The target was a methyltransferase FkbM domain-containing protein from Cyanophyceae.

Target sequence: MSIKSRLKNLIHELSLQTYKKVSPDSFPAGWDVASDIERICHHQQPRIIFDVGANIGQTGSYFHQKFPQADILCFEPIKETFAQLSQKFADNQRIRCFPIAFGEQPSEKTIILNSNSQQNSLTEALNRPIDENQGQSTDKTEAITIDSLDNFCQAQGIDRIDLLKMDTEGYELQVLAGATNFLEERKIAMILSEVGFRPSDFRHTFFTKIYDQLYQKGFRFNGLYDLSYWSPYPYEGLIYCNALFVNANLIKNRFY

Starting nanobody, numbered sequentially rather than by an antibody scheme: EVQLVESGGGVVQPGGSLRLSCAASGFTFSSANFYWYRQAAGIERELIASIYLLDITFYVDSVKGRFTISRDNSENTMYLQMNSLRAEDTGLYYCTAQPLRLLDPPDDKSVYWGQGTLVTVSS

Modelled complex:
Amino acid sequence: MSIKSRLKNLIHELSLQTYKKVSPDSFPAGWDVASDIERICHHQQPRIIFDVGANIGQTGSYFHQKFPQADILCFEPIKETFAQLSQKFADNQRIRCFPIAFGEQPSEKTIILNSNSQQNSLTEALNRPIDENQGQSTDKTEAITIDSLDNFCQAQGIDRIDLLKMDTEGYELQVLAGATNFLEERKIAMILSEVGFRPSDFRHTFFTKIYDQLYQKGFRFNGLYDLSYWSPYPYEGLIYCNALFVNANLIKNRFY
Amino acid sequence: EVQLVESGGGVVQPGGSLRLSCAASGFTFSSANFYWYRQAAGIERELIASIYLLDITFYVDSVKGRFTISRDNSENTMYLQMNSLRAEDTGLYYCTAQPLRLLDPPDDKSVYWGQGTLVTVSS
Repeated sequence: MSIKSRLKNLIHELSLQTYKKVSPDSFPAGWDVASDIERICHHQQPRIIFDVGANIGQTGSYFHQKFPQADILCFEPIKETFAQLSQKFADNQRIRCFPIAFGEQPSEKTIILNSNSQQNSLTEALNRPIDENQGQSTDKTEAITIDSLDNFCQAQGIDRIDLLKMDTEGYELQVLAGATNFLEERKIAMILSEVGFRPSDFRHTFFTKIYDQLYQKGFRFNGLYDLSYWSPYPYEGLIYCNALFVNANLIKNRFY
Repeated sequence: EVQLVESGGGVVQPGGSLRLSCAASGFTFSSANFYWYRQAAGIERELIASIYLLDITFYVDSVKGRFTISRDNSENTMYLQMNSLRAEDTGLYYCTAQPLRLLDPPDDKSVYWGQGTLVTVSS
């Protein structure tokens, strides 16, 4: 995260805190995803959160701060990144870290690591021919473990997810394909997915594809968060954001 | 109730080997993550090895290649094989477990600790 992005996040958080002090009963919808989730949950908090594509734990820290009673499972397949993630949360009583990715079915894949870990896309790394990346024959490679969400939850005895966060940099449809049983059996109440708005952007799954699949599974689109525009030319539109989807019947049954 | 009981600590010469055991009960052993921590005198506990689902393992650099974490699901026991021991490996060794519980764990904890077993590497 850049210094500019860190400053923006601080200013945003301070503004939200100020607004809450002035108008504690009417926090505007769409301003803060955790506040909106709490409102959706009838002023309760999600208890089981999956952070798929956890990276070094920034999202896990955010959800833990906002929902301190939630059990949070973080999934990060890249071993160097996972080491940072697991060390950050090793003593945390609520956060568990797993060195796996989710996809359509259990497998093991060899990926090529970019020296800049923030430019590593699981979809790009898994699907890119070796000769497309300059220096790829001399780059590090790594075997990663892929499971399906259905298989993982069955093996672990998990039968509900209140919030599924997906930030797998273009692998979100494969995560959903591996969760077919959990989605069809209404075991996931809310999904917060990173989405993109350009079909040629392999780092972000196209919004309409995620929308269509989730709509077919009984989810309804609830809001957009963390909007990112093309900085030099904002008239080019959104590049990516986080999109919230809610299964209303399941929310009603769990929190109402 | 969850119980973790370490054993196998003791006094060993530099270059020697020890095998630590962590016998576990009170949760589904095969559905848990297990860790070894080490604490030298006057220093904070450090994570040194972990074993996750699918027996995926992690080691800190100071023990990589010398220590091996493993588990036996049929005996509900985790192990730490320590080879090529050095004086700086002296310390209290703790096993920990993170069982995955969905349906209201009795004490609302996700991390359980053993009492530790002492390893002394001295000539």

All structures and outcomes here were computed predictions, not measurements.

## Trial 1: Asn33Ser/Tyr52Lys

Asn33Ser/Tyr52Lys scored below the starting design. In the binder, Asn33 of CDR1 had only grazed target Cys97 and Phe98, while Tyr52 of CDR2 had rested against target Phe82 and Pro99. The mutations shortened the first side chain and replaced the second with a flexible, charged one. The variant could not be placed reliably on the target, so its contacts offered no explanation.

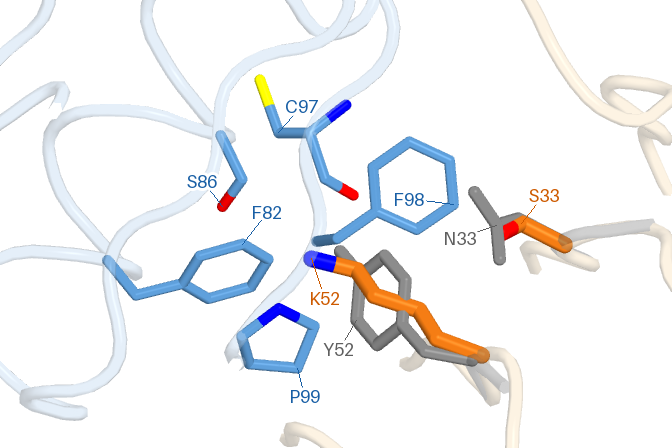
Asn33Ser/Tyr52Lys laid onto the earlier design's pose, with old side chains gray, new ones orange, and target Phe82, Ser86, Cys97, Phe98 and Pro99 blue. The close-ups each come from a single predicted structure, whose polar contacts are dashed; a bond that most other predictions lack is treated as absent in the text.

## Trial 2: Ser110Pro

With Ser110Pro, the binder again scored below the start. Its Ser110, in CDR3, had hydrogen bonded to target Gln93 and Arg94, including a bond between its own backbone and that of Gln93. Proline has neither a hydroxyl nor a backbone NH, and it restricts how the chain bends. It probably disrupted this pairing, although no dependable complex was predicted.

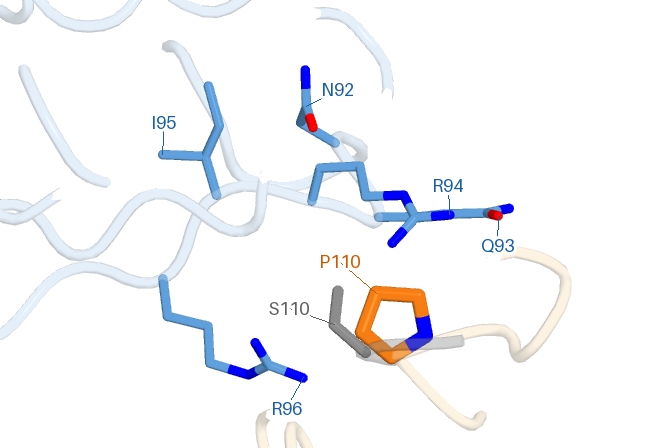
Ser110Pro beside the target stretch from Asn92 to Arg96.

## Trial 3: Asn33Asp/Tyr52Lys

The pair Asn33Asp/Tyr52Lys scored below the starting design. It put a negative charge at the binder position near target Cys97 and Phe98, and again removed the ring that had met target Phe82 and Pro99. The binding mode became uncertain. Charges may suit these largely nonpolar neighbors poorly, but neither mutation could be blamed separately.

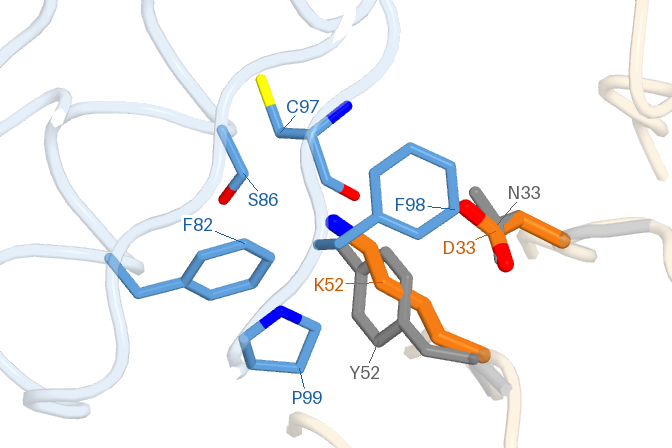
Asn33Asp/Tyr52Lys laid onto the earlier design's pose, with target Phe82, Ser86, Cys97, Phe98 and Pro99.

## Trial 4: Ser31Arg/Leu53Asp

Ser31Arg/Leu53Asp also scored below the start. Binder Ser31, in CDR1, had brushed target Ala155 and Gln156, and binder Leu53, in CDR2, had leaned on target Phe152. The variant had no trustworthy placement. Aspartate is a poor substitute for leucine against an aromatic ring, though the bulky arginine could also have contributed.

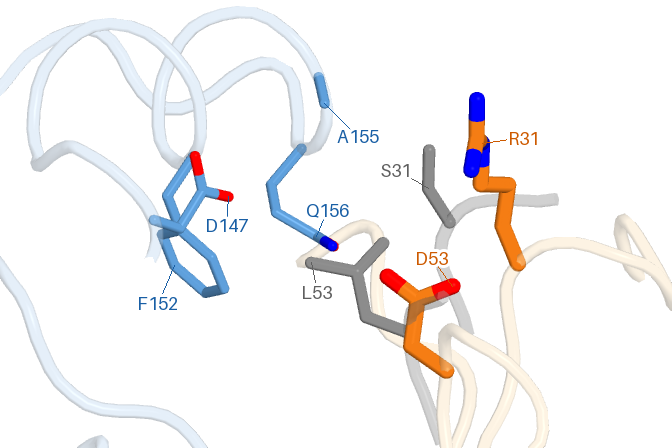
Ser31Arg/Leu53Asp with target Asp147, Phe152, Ala155 and Gln156.

## Trial 5: Asn33Phe/Lys109Gln

A variant carrying Asn33Phe/Lys109Gln scored below the start, which remained the best design so far. Both binder residues had made only faint contact, Asn33 with target Cys97 and Phe98, and Lys109 of CDR3 with target Gln93 and Arg96. A phenyl ring may have been too large for position 33, but the complex was too uncertain to show this, and the lysine's charge was lost at the same time.

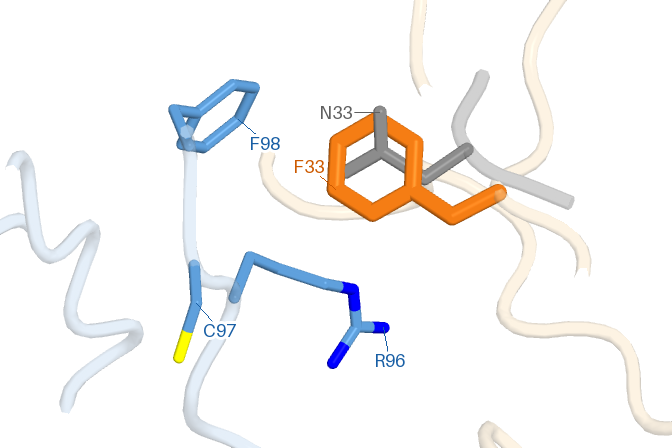
Asn33Phe with target Arg96, Cys97 and Phe98.

## Trial 6: Gln98Lys

Gln98Lys scored far above the start and was carried forward as the best design so far. Binder Gln98, in CDR3, had hydrogen bonded to the backbone of target Ile95 and touched target Arg96. Lysine kept the Ile95 bond and also reached the backbones of target Phe89 and Asn92, where a helix ends and turns toward a strand.

Lysine's charged amino group can donate hydrogen bonds to several carbonyl oxygens at once, which likely explains the gain. Packing shifted elsewhere too: binder Tyr35 met target Ala90, and binder Leu53 and Leu54 replaced Tyr52 against target Pro99.

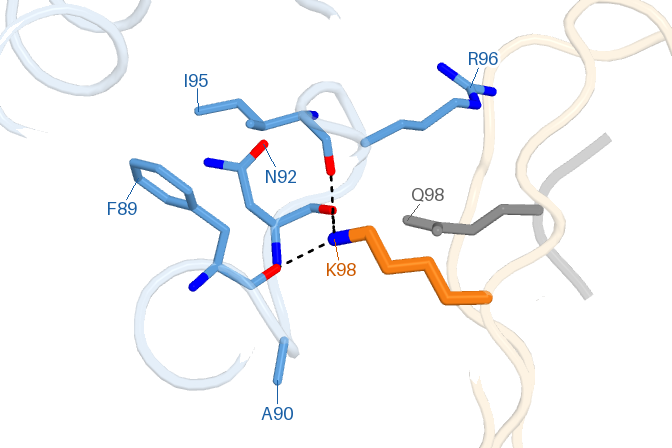
Gln98Lys with target Phe89, Ala90, Asn92, Ile95 and Arg96.

## Trial 7: Tyr52Leu/Leu54Gly

Tyr52Leu/Leu54Gly scored below the best design so far. Leucine at binder position 52 covered target Phe82, Ala83 and Ser86, as tyrosine had, but glycine at 54 gave up the contact with target Pro99. Binder Tyr35 gained a hydrogen bond to target Ser86, while binder Leu53, Arg101 and Leu102 lost contact with target Phe98, Gln156 and Leu73, respectively. The thinner packing probably outweighed the new bond.

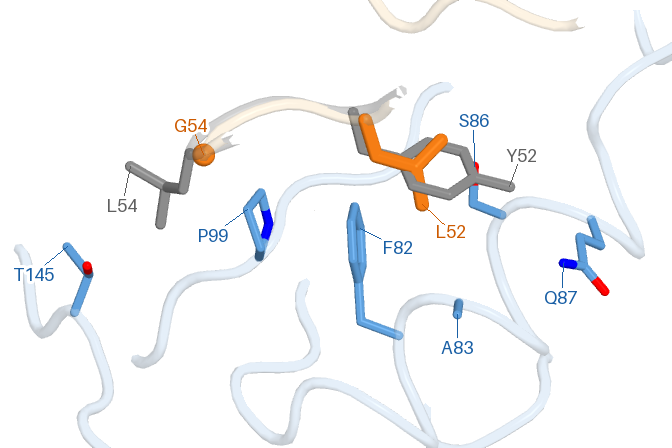
Tyr52Leu/Leu54Gly with target Phe82, Ala83, Ser86, Gln87, Pro99 and Thr145.

## Trial 8: Leu54Glu/Val111Tyr

After Leu54Glu/Val111Tyr, the binder scored far below the best design so far. Its Leu54 had lain against target Pro99, and its Val111, in CDR3, had sat against target Asp91 and Gln93, bonding to the latter through its backbone. No reliable complex emerged. A charge beside the proline or a large ring crowding the target loop could each have been responsible.

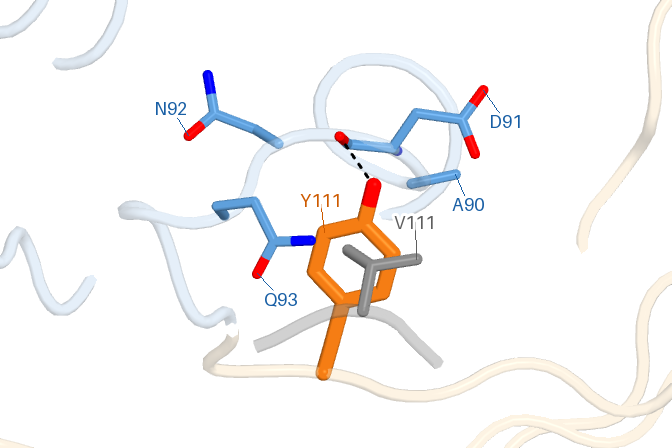
Val111Tyr beside target Ala90, Asp91, Asn92 and Gln93.

## Trial 9: Thr28Asp/Leu53Asn

Thr28Asp/Leu53Asn likewise scored far below the best design so far. Binder position 28, in CDR1, had no lasting target contact before or after. Binder Leu53 had spanned target Phe98 and Pro99, whereas asparagine reached only Pro99. Binder Lys109 also left target Gln93, and binder Ser110 traded its backbone pairing with that residue for simple packing. The loss of hydrophobic contact at 53 was a plausible cause, though it was not isolated.

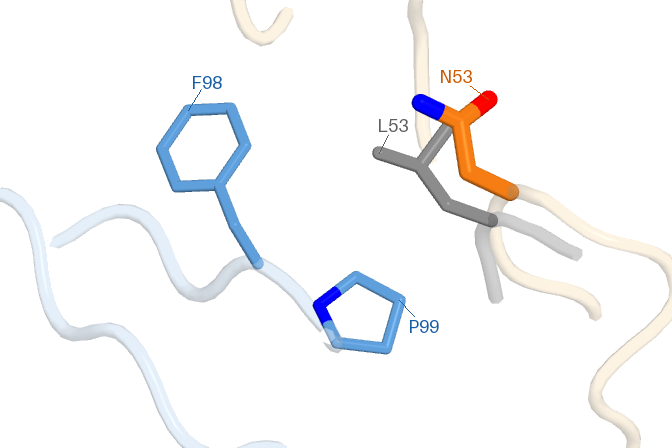
Leu53Asn with target Phe98 and Pro99.

## Trial 10: Tyr52Trp

Tyr52Trp scored about level with the best design so far and was not kept. Tryptophan preserved the packing against target Phe82, Ala83 and Ser86, and both it and binder Tyr35 gained hydrogen bonds to that serine. However, binder Leu53 lost target Phe98, and binder Ile56 lost target Phe82. The larger ring seems to have gained contacts at its neighbors' expense.

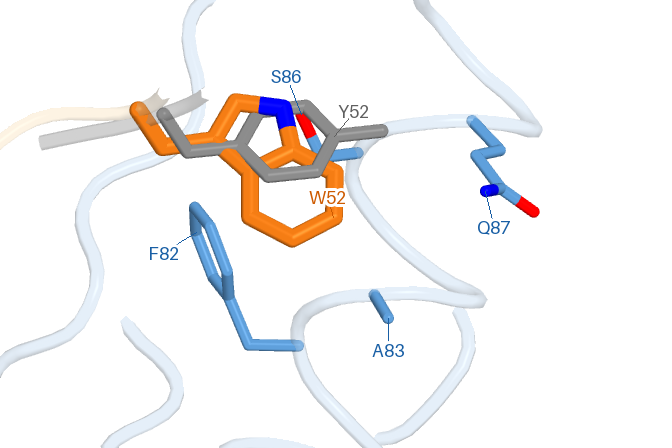
Tyr52Trp with target Phe82, Ala83, Ser86 and Gln87.

## Trial 11: Ser110Asn

The single mutation Ser110Asn scored far below the best design so far. Binder Ser110 had hydrogen bonded to the backbones of target Asn92 and Gln93. Asparagine still bonded to Gln93 and touched target Arg96, but lost the Asn92 bond and the direct pairing of backbones. Binder Leu102 and Lys109 also slipped off target Leu73 and Gln93, respectively. Together with the proline result, this suggested that the site favors a small hydrogen-bonding residue.

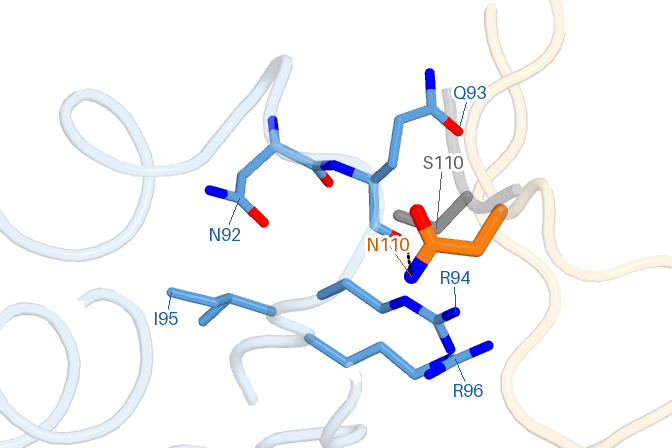
Ser110Asn beside the target stretch from Asn92 to Arg96.

## Trial 12: Ile56Gln/Val111His

Combining Ile56Gln/Val111His gave a design that scored far below the best design so far. Binder Ile56, in CDR2, had nestled among target Lys79, Phe82 and Pro99, and binder Val111 had fitted against target Asp91 and Gln93. Both branched hydrophobic residues became longer and more polar, and the binder's position could no longer be predicted with confidence. Either mutation may have spoiled a close fit.

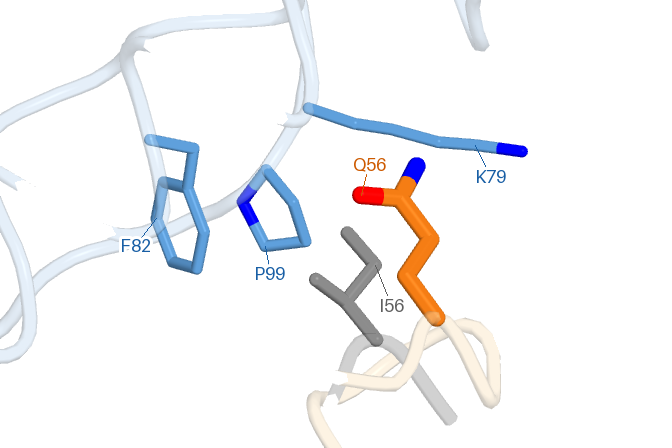
Ile56Gln with target Lys79, Phe82 and Pro99.

## Trial 13: Leu53Asn/Asp108Gly

Leu53Asn/Asp108Gly scored far below the best design so far. Asparagine at binder position 53 again kept target Pro99 and lost Phe98. In CDR3, glycine at 108 gave up a salt bridge to target Arg94 and only skimmed target Gln93. Binder Leu100 and Arg101 also lost their packing against target Arg96 and Gln156, respectively. The resemblance to trial 9 cast suspicion on Leu53Asn without proving it responsible.

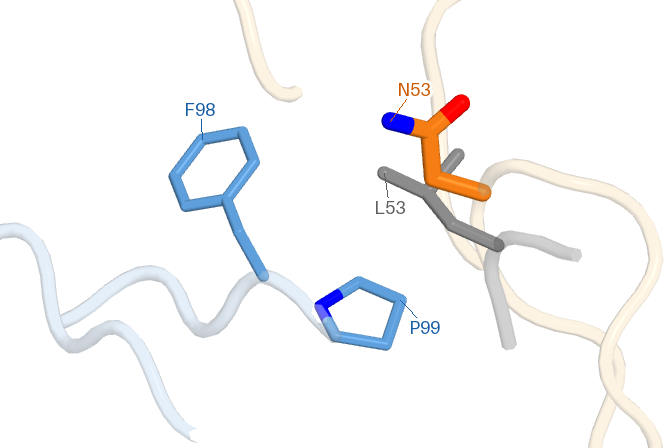
Leu53Asn with target Phe98 and Pro99.

## Trial 14: Tyr52Gly/Asp108Gly

Tyr52Gly/Asp108Gly scored above the best design so far, and both mutations were carried forward. Binder position 52 lost its packing against target Phe82, Ala83 and Ser86, while position 108 exchanged its salt bridge to target Arg94 for glancing contact with target Gln93 and Arg96. Binder Tyr35 gained a hydrogen bond to target Ser86, and binder Val111 reached target Asn92.

Removing side chains may have let neighboring residues settle more closely. The contacts did not fully explain the gain, however, since the Tyr35 bond had also appeared in trials 7 and 10, and neither glycine could be credited alone.

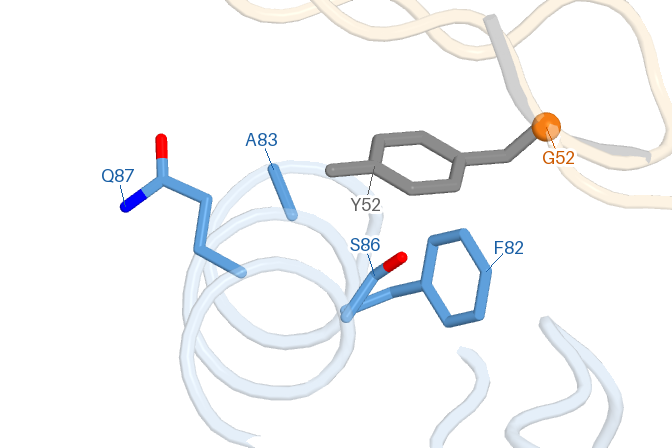
Tyr52Gly with target Phe82, Ala83, Ser86 and Gln87.

## Trial 15: Leu54Ala

With Leu54Ala, the binder scored below the best design so far. Its Leu54 had touched target Pro99, whereas alanine held no consistent contact. A methyl group was probably too short to reach the proline ring, which agreed with the contact lost by glycine in trial 7.

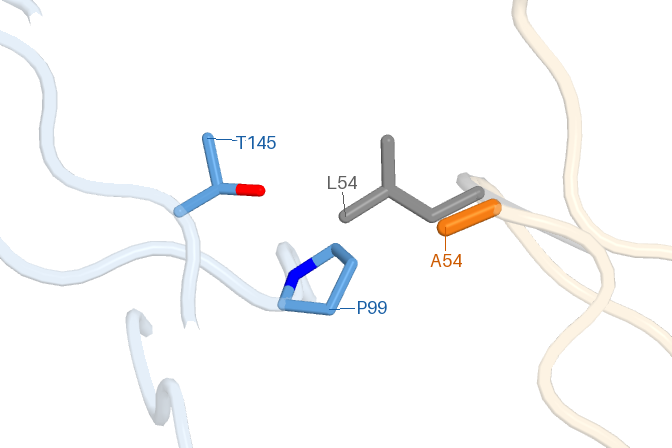
Leu54Ala with target Pro99 and Thr145.

## Trial 16: Asn33Asp

On its own, Asn33Asp scored far below the best design so far. Binder Asn33 had by then formed a hydrogen bond to the backbone of target Cys97, and the variant yielded no convincing complex. Aspartate has nearly the same shape, but replaces an amide donor with a charged acceptor. If the partner was a backbone carbonyl, the mutation would have turned a hydrogen bond into a repulsion.

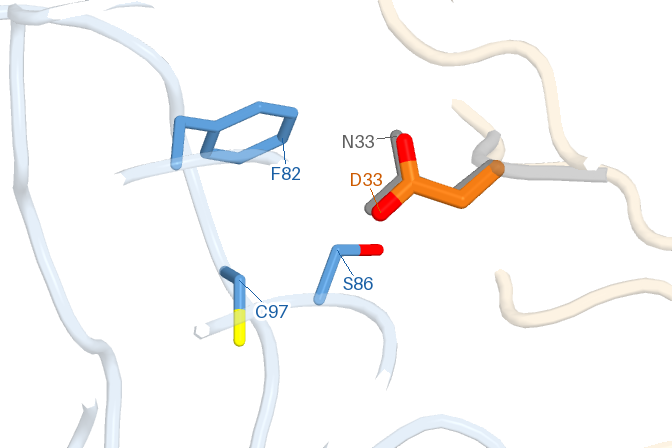
Asn33Asp laid onto the earlier design's pose, with target Phe82, Ser86 and Cys97.

## What the predictions favor

The overall best design came from trial 14. It carried Tyr52Gly/Gln98Lys/Asp108Gly, scored far above the start and had a confidently predicted interface.

Final sequence: EVQLVESGGGVVQPGGSLRLSCAASGFTFSSANFYWYRQAAGIERELIASIGLLDITFYVDSVKGRFTISRDNSENTMYLQMNSLRAEDTGLYYCTAKPLRLLDPPDGKSVYWGQGTLVTVSS

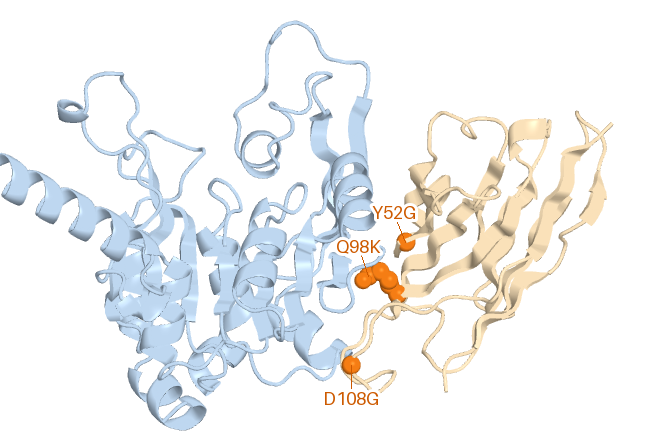
The whole final complex, with the target pale blue, the binder pale orange and the Tyr52Gly/Gln98Lys/Asp108Gly sites as orange spheres.

The predictions favor a binder that hydrogen bonds to the target's backbone between Phe89 and Cys97. The clearest preferences in the binder, each supported by a single mutation, are lysine at 98 to reach several carbonyls, a small serine at 110 and a neutral asparagine at 33.

They also favor aliphatic side chains at binder positions 53, 54 and 56, around target Pro99 and the nearby Phe82 and Phe98, and a compact valine at 111 against the target loop from Asp91 to Gln93. Of these, only position 54 was tested alone. Binder Tyr35, Leu100 and Leu102 added modelled contacts but were never varied. Neither a ring at binder position 52 nor a salt bridge from 108 was needed when both became glycine.

In the binder, the predictions argue against aspartate at 33, proline or asparagine at 110, and shortening Leu54. Less directly, the paired mutations warn against polar or charged residues at 53, 54 and 56, and bulky rings at 111.